A leucine on a helix of the tellurite resistance protein TerB, from Geobacteraceae, offers a hydrophobic foothold in a site otherwise rich in charged side chains. The binder is an antibody Fv, with residues numbered sequentially along its heavy and light chains. Every structure and binding effect described here comes from computation, not experiment.

Target sequence: MSQDAVERFLGRIATDEKFRGQAKLSVSMACVNEGLVVSEEEMSALKRIDFILFELISHTIDDSIKRC

Starting design: VH: QVQLVQSGAEVKKPGASVKVSCKASGYTFTSSLIHWVRQAPGQGLEWMGTIDPKNGLTNYAQKFQGRVSMTRDTSTSTVYMELSSLRYEDTAVYYCAREFYDSPNGYFLASYGYLDYWGQGTLVTVSS VL: QSVLTQPASVSGSPGQSITISCTGTSSDVEDLDFLSWYQQHPGKAPKLMIYEVSKRPSGVSSRFSGSKSGNTASLTISGLQAEDEADYYCFSTANSSNNVFGGGTKLTVL

Each variant is built on and compared with the working design, the best so far, and replaces it only by outperforming it.

What does heavy Asp52→Ile/Leu109→Pro do? It underperforms badly in silico. Asp52 in CDR-H2 forms a salt bridge with target Lys24, and Leu109 in CDR-H3 rests against target Arg48. Isoleucine removes the charge and proline constrains the backbone, but with no reliable pose, neither can be singled out.

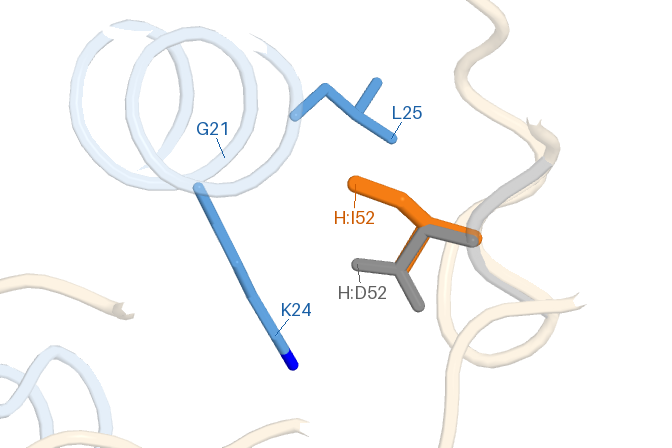
Heavy Asp52→Ile on the earlier pose near target Lys24 and Leu25, with the old side chain gray, the new orange and target residues blue. The close-ups each come from a single predicted structure, whose polar contacts are dashed; the text counts only contacts that most of the models share.

How does light Asn95→Glu fare? The predicted effect is neutral. This CDR-L3 asparagine only grazes target Ser28, Glu40 and Lys47, and glutamate grazes just Ser28. Heavy Asn59 gains packing on target Leu25 while light Ala94 loses its backbone hydrogen bond to Lys47, perhaps an even trade.

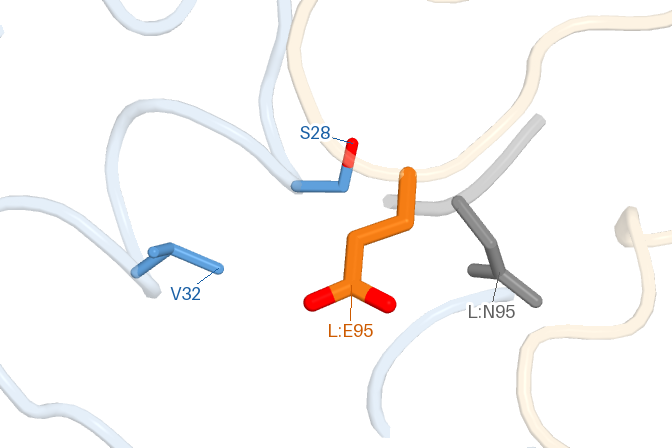
Light Asn95→Glu near target Ser28 and Val32.

What happens with heavy Thr50→Phe/Asn59→Tyr? The pair is computed to be strongly unfavorable. In CDR-H2, Thr50 packs against target Leu25 and Asn59 lies at its edge. The variant cannot be placed with confidence; the aromatic rings may crowd that leucine.

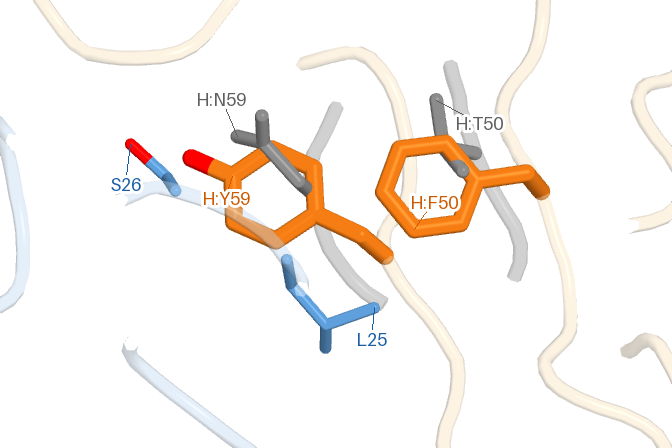
Heavy Thr50→Phe/Asn59→Tyr beside target Leu25 and Ser26.

What about heavy Asp52→Asn/Leu57→Tyr/Ser103→Leu? It is expected to hurt. The mutations remove the charge facing target Lys24, enlarge the CDR-H2 side chain lying on target Gly21, and delete a CDR-H3 hydroxyl bonded to target Asp50. The pose becomes uncertain, and any of them could be responsible.

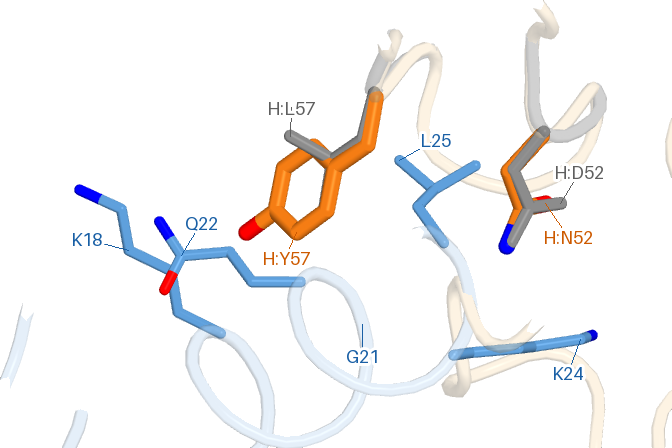
Heavy Asp52→Asn/Leu57→Tyr on the earlier pose near target Gly21 and Lys24.

Does light Ser97→Ala matter? It makes no appreciable difference in silico. Alanine keeps this CDR-L3 position's packing on target Met29 but loses the backbone hydrogen bond to target Ser28, which seems dispensable.

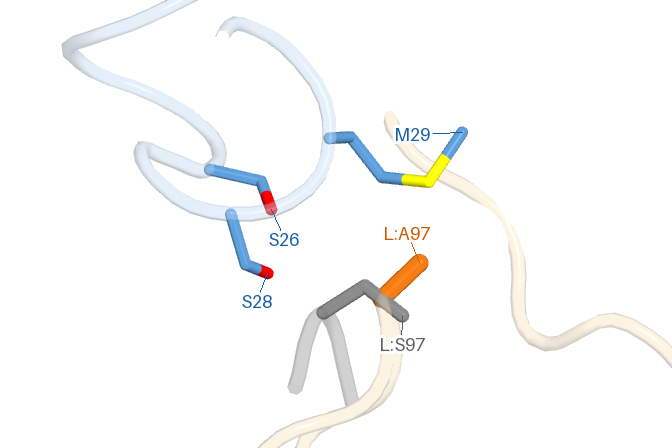
Light Ser97→Ala beside target Ser28 and Met29.

And heavy Leu109→Met? The computed result is essentially unchanged. Methionine lies against target Arg48 as leucine does, suggesting that either nonpolar chain suits the arginine's hydrocarbon stem.

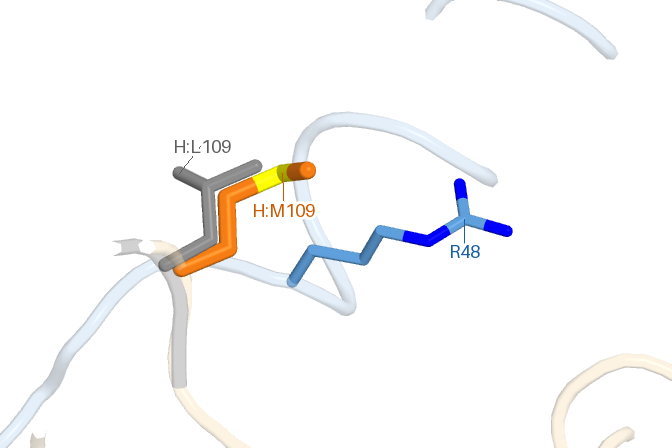
Heavy Leu109→Met against target Arg48.

What follows from heavy Thr50→Asp/Pro104→His/Leu109→Tyr? The predicted effect is sharply negative, and no dependable pose emerges. Aspartate puts a charge where threonine meets hydrophobic target Leu25, and tyrosine adds bulk by target Arg48. Pro104 has no lasting target contact but may shape CDR-H3. Their contributions cannot be separated.

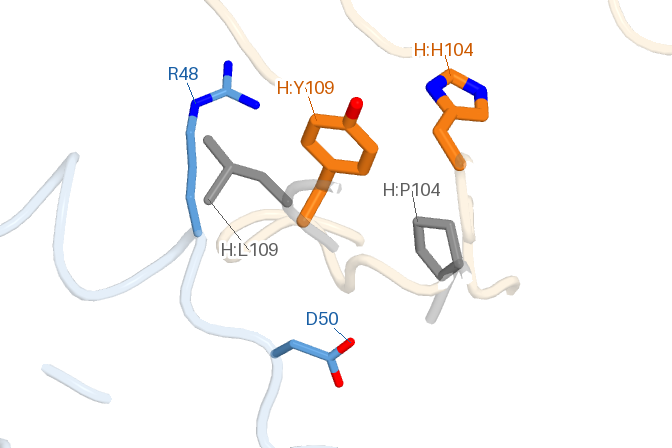
Heavy Pro104→His/Leu109→Tyr on the earlier pose near target Arg48 and Asp50.

How does heavy Asp52→Asn/light Asn95→Tyr compare? It underperforms by a wide margin in silico, with its placement unresolved. Asparagine retains aspartate's shape but cannot form the salt bridge to target Lys24, while tyrosine brings a large ring to a peripheral position.

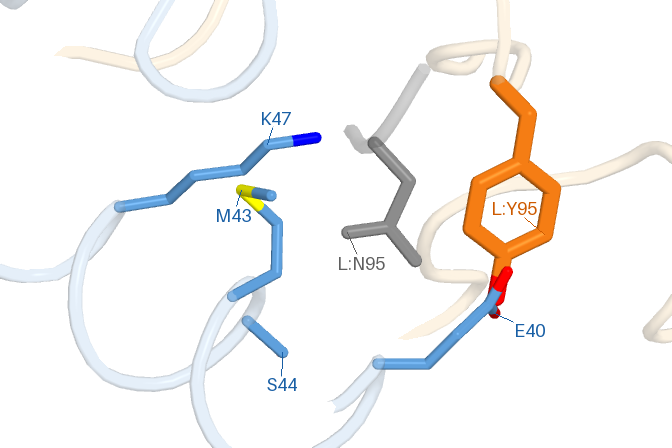
Light Asn95→Tyr on the earlier pose near target Glu40, Ser44 and Lys47.

What does heavy Asp52→Lys do alone? It is expected to hurt greatly. No trustworthy pose remains, plausibly because a positive charge now faces target Lys24. This isolates position 52 as sensitive and fits the idea that its acid matters.

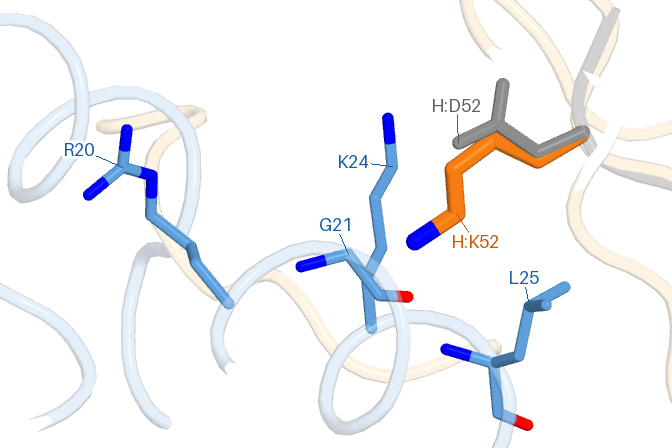
Heavy Asp52→Lys on the earlier pose near target Arg20 and Lys24.

What comes of heavy Tyr101→Phe/light Ser27→Arg/Ser96→Phe? The combination is computed to be highly unfavorable. Tyr101 in CDR-H3 packs on target Ile52, while Ser27 in CDR-L1 skims target Glu40 and Ser96 in CDR-L3 skims target Ser28 and Lys47. Both serines become much bulkier, but without a credible pose the cause stays open.

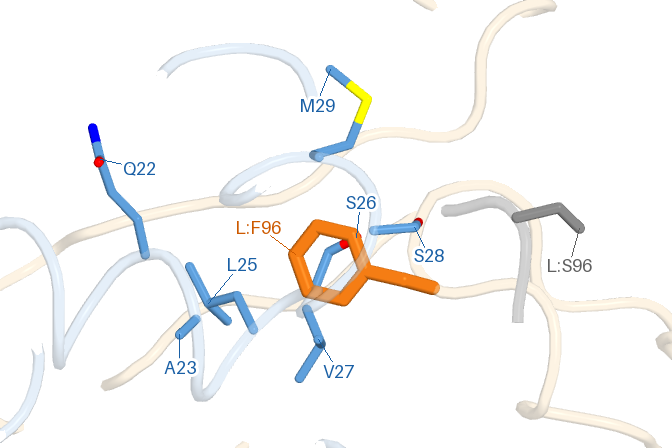
Light Ser96→Phe on the earlier pose near target Ser26, Ser28 and Met29.

How about heavy Asp52→Tyr/light Glu30→Gly? The predicted effect is negative, and the binding geometry is unclear. Glycine in CDR-L1 removes an acid awkwardly close to target Glu40, but tyrosine gives up the salt bridge to target Lys24. That loss would fit the other position 52 variants.

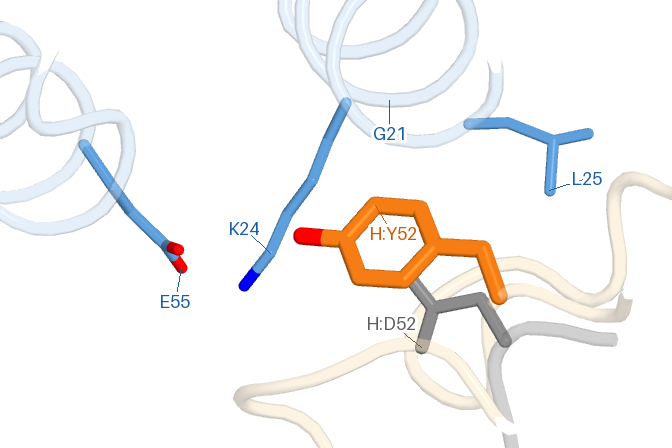
Heavy Asp52→Tyr near target Lys24 and Glu55.

What does heavy Tyr101→Phe do by itself? It outperforms in silico and becomes the working design. The pose shifts, and the ring, now lacking its hydroxyl, leaves target Ile52. Heavy Tyr107 settles onto target Asp50 and Ile52, and heavy Asn59 onto target Leu25. Heavy Ser103 loses its hydrogen bond to Asp50, and heavy Ala110 its contacts with target Arg48 and Asp50. The gain probably reflects this rearrangement, since phenylalanine itself makes no steady contact.

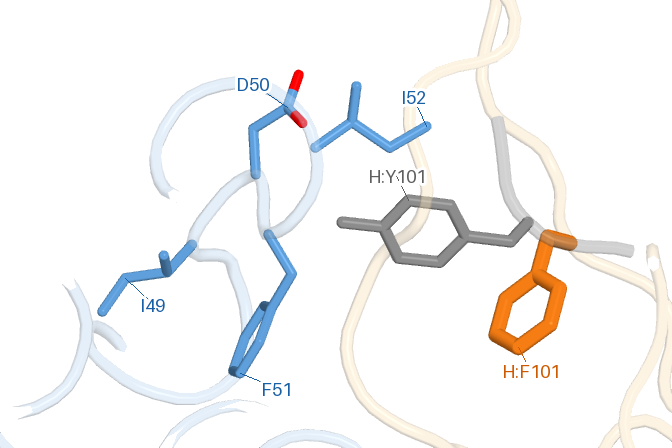
Heavy Tyr101→Phe near target Asp50, Phe51 and Ile52.

Where does heavy Asn59→Gly/light Thr93→Phe lead? It is computed to be unfavorable. Glycine gives up most of the packing on target Leu25, and phenylalanine in CDR-L3 cannot make threonine's hydrogen bond to target Lys47. Heavy Tyr107 also slips off target Ile52. Any of these losses could contribute.

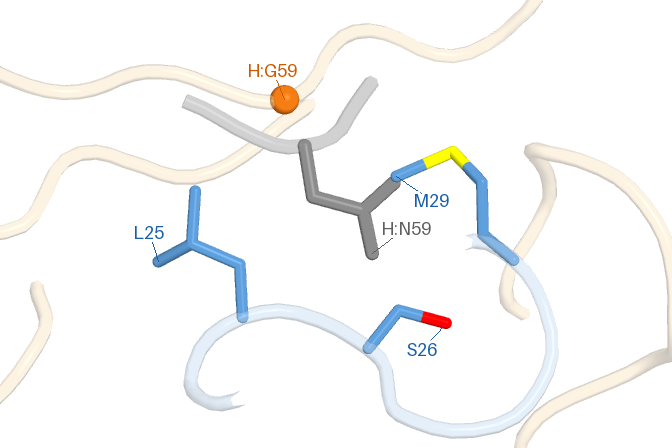
Heavy Asn59→Gly near target Leu25 and Ser26.

How does CDR-H3 take heavy Ser103→Asp/Tyr107→Leu/Ser111→Thr? The variant underperforms severely in silico, with no settled pose. Ser103 has no steady contact by now, but Tyr107 covers target Asp50, Ile52 and Leu53, and Ser111 packs on target Leu25 while bonding backbone to backbone with target Lys24. Losing the ring, adding a branch or placing an acid near Asp50 might each disturb the fit.

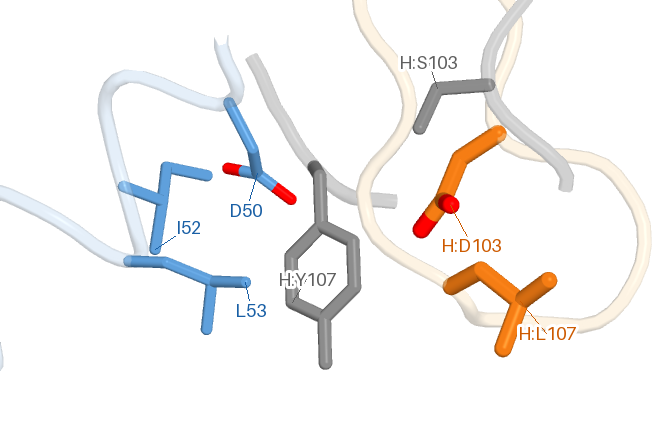
Heavy Ser103→Asp/Tyr107→Leu on the earlier pose near target Asp50, Ile52 and Leu53.

What about heavy Tyr107→Leu/Ala110→Ile/light Glu30→Asp? These mutations are expected to hurt considerably, and the pose is again doubtful. The ring at 107 goes, isoleucine enlarges the small residue against target Lys47, and aspartate shortens an acid that currently pairs with that lysine. Leu107 recurs here, but is never tested alone.

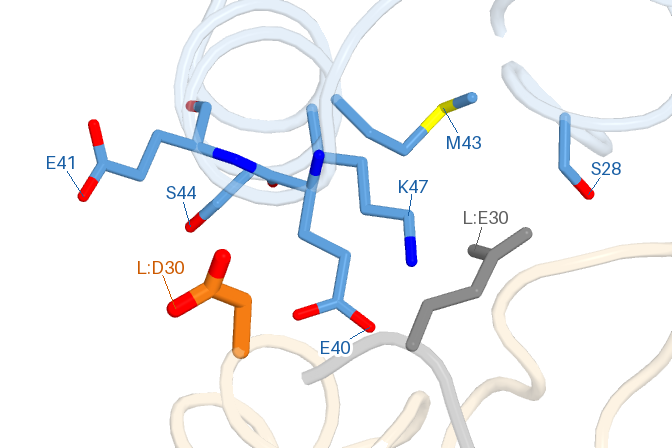
Light Glu30→Asp on the earlier pose near target Glu40 and Lys47.

What is the effect of light Asp31→Ser/Thr93→Glu? The prediction is positive, and both mutations enter the working design. Where threonine hydrogen-bonds to target Lys47, glutamate forms a salt bridge and also bonds to target Ser26 and Ser28. In CDR-L1, position 31 trades a hydrogen bond to target Ser44 for packing on target Glu40, and light Ser97 gains a bond to the backbone of target Met29. Better charge matching is a likely reason, with an acid added by the lysine and one removed near Glu40, though neither mutation is isolated.

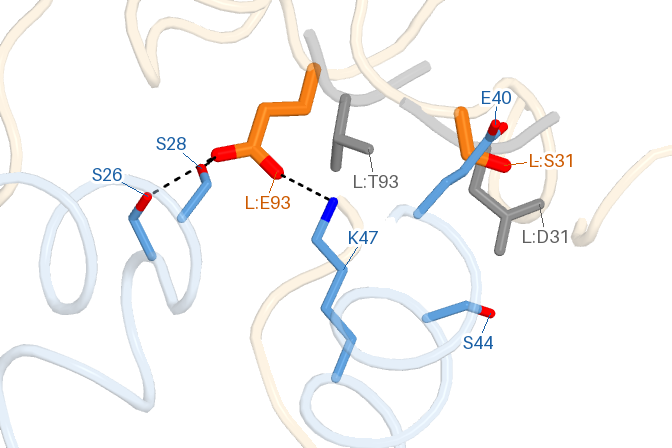
Light Asp31→Ser/Thr93→Glu among target Ser26, Ser28, Glu40, Ser44 and Lys47.

How does heavy Phe108→Asn/Ser111→Glu perform? It underperforms in silico. Phe108 in CDR-H3 packs on target Lys24 and Ile52 and shares a backbone hydrogen bond with target Phe51; asparagine retains only the Ile52 contact. Glu111 keeps serine's contacts, and light Ser97 loses its bond to target Met29. The missing ring is a plausible cause, though a charge beside target Leu25 may also cost something.

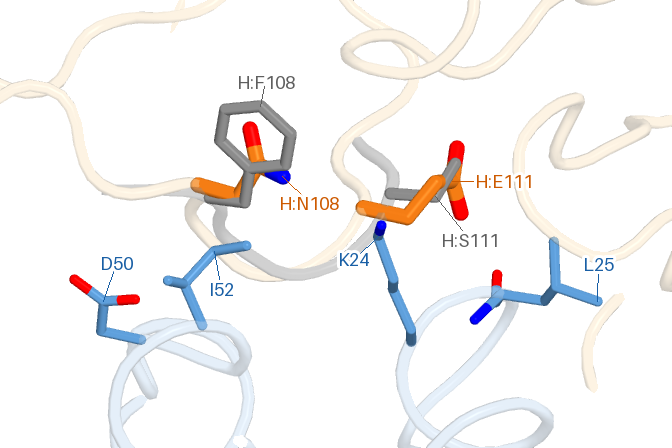
Heavy Phe108→Asn/Ser111→Glu near target Lys24, Leu25 and Ile52.

What happens with heavy Lys54→Arg/Phe101→Tyr/light Glu30→Gly? The set is computed to be favorable and is carried forward. Arginine in CDR-H2 preserves the salt bridge to target Glu55, and the restored Tyr101 has no steady contact. Glu30 by now only brushes the target, and glycine removes its charge near target Glu40. Heavy Tyr107 leaves target Asp50 to pack on and bond with target Lys24, while light Ser31 gains a hydrogen bond to target Ser44. No single mutation can take the credit.

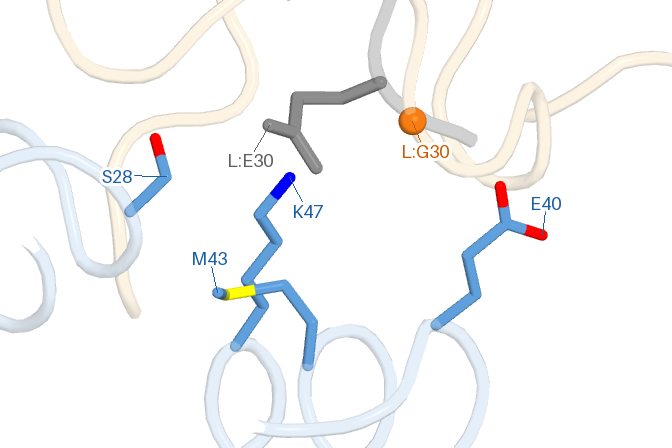
Light Glu30→Gly near target Glu40 and Lys47.

This last variant is the best overall, far outperforming the start in silico with a confidently modelled interface. Its net mutations are heavy Lys54→Arg and light Glu30→Gly/Asp31→Ser/Thr93→Glu.

Final design: VH: QVQLVQSGAEVKKPGASVKVSCKASGYTFTSSLIHWVRQAPGQGLEWMGTIDPRNGLTNYAQKFQGRVSMTRDTSTSTVYMELSSLRYEDTAVYYCAREFYDSPNGYFLASYGYLDYWGQGTLVTVSS VL: QSVLTQPASVSGSPGQSITISCTGTSSDVGSLDFLSWYQQHPGKAPKLMIYEVSKRPSGVSSRFSGSKSGNTASLTISGLQAEDEADYYCFSEANSSNNVFGGGTKLTVL

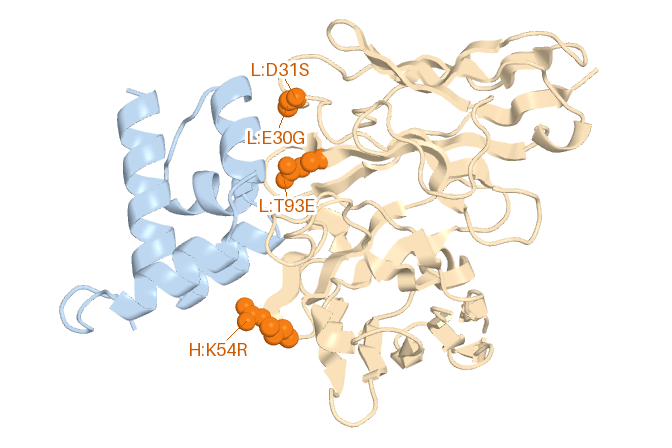
The final complex, with the target pale blue, the binder pale orange and side chains that differ from the start as orange spheres.

For this target, the predictions favor a snug, uncharged pocket around Leu25, supplied by heavy Leu33, Asn59 and Ser111. They favor aromatic rings at heavy 107 and 108, against target Lys24 and Ile52, and heavy Ala110, Tyr112 and light Phe34 packed along target Lys47. Charges are best matched: light Glu93 to target Lys47, light Glu52 to target Arg48, and a basic residue at heavy 54 to target Glu55. Small polar groups at light 31 and 33 suit target Ser44.

The predictions also favor keeping heavy Asp52, since every variant replacing it underperforms, although its salt bridge is not among the final contacts. On the less certain evidence of combined mutations, they argue against bulk or charge beside target Leu25, stripping the rings from heavy 107 and 108, and clustering CDR-L1 acids near target Glu40.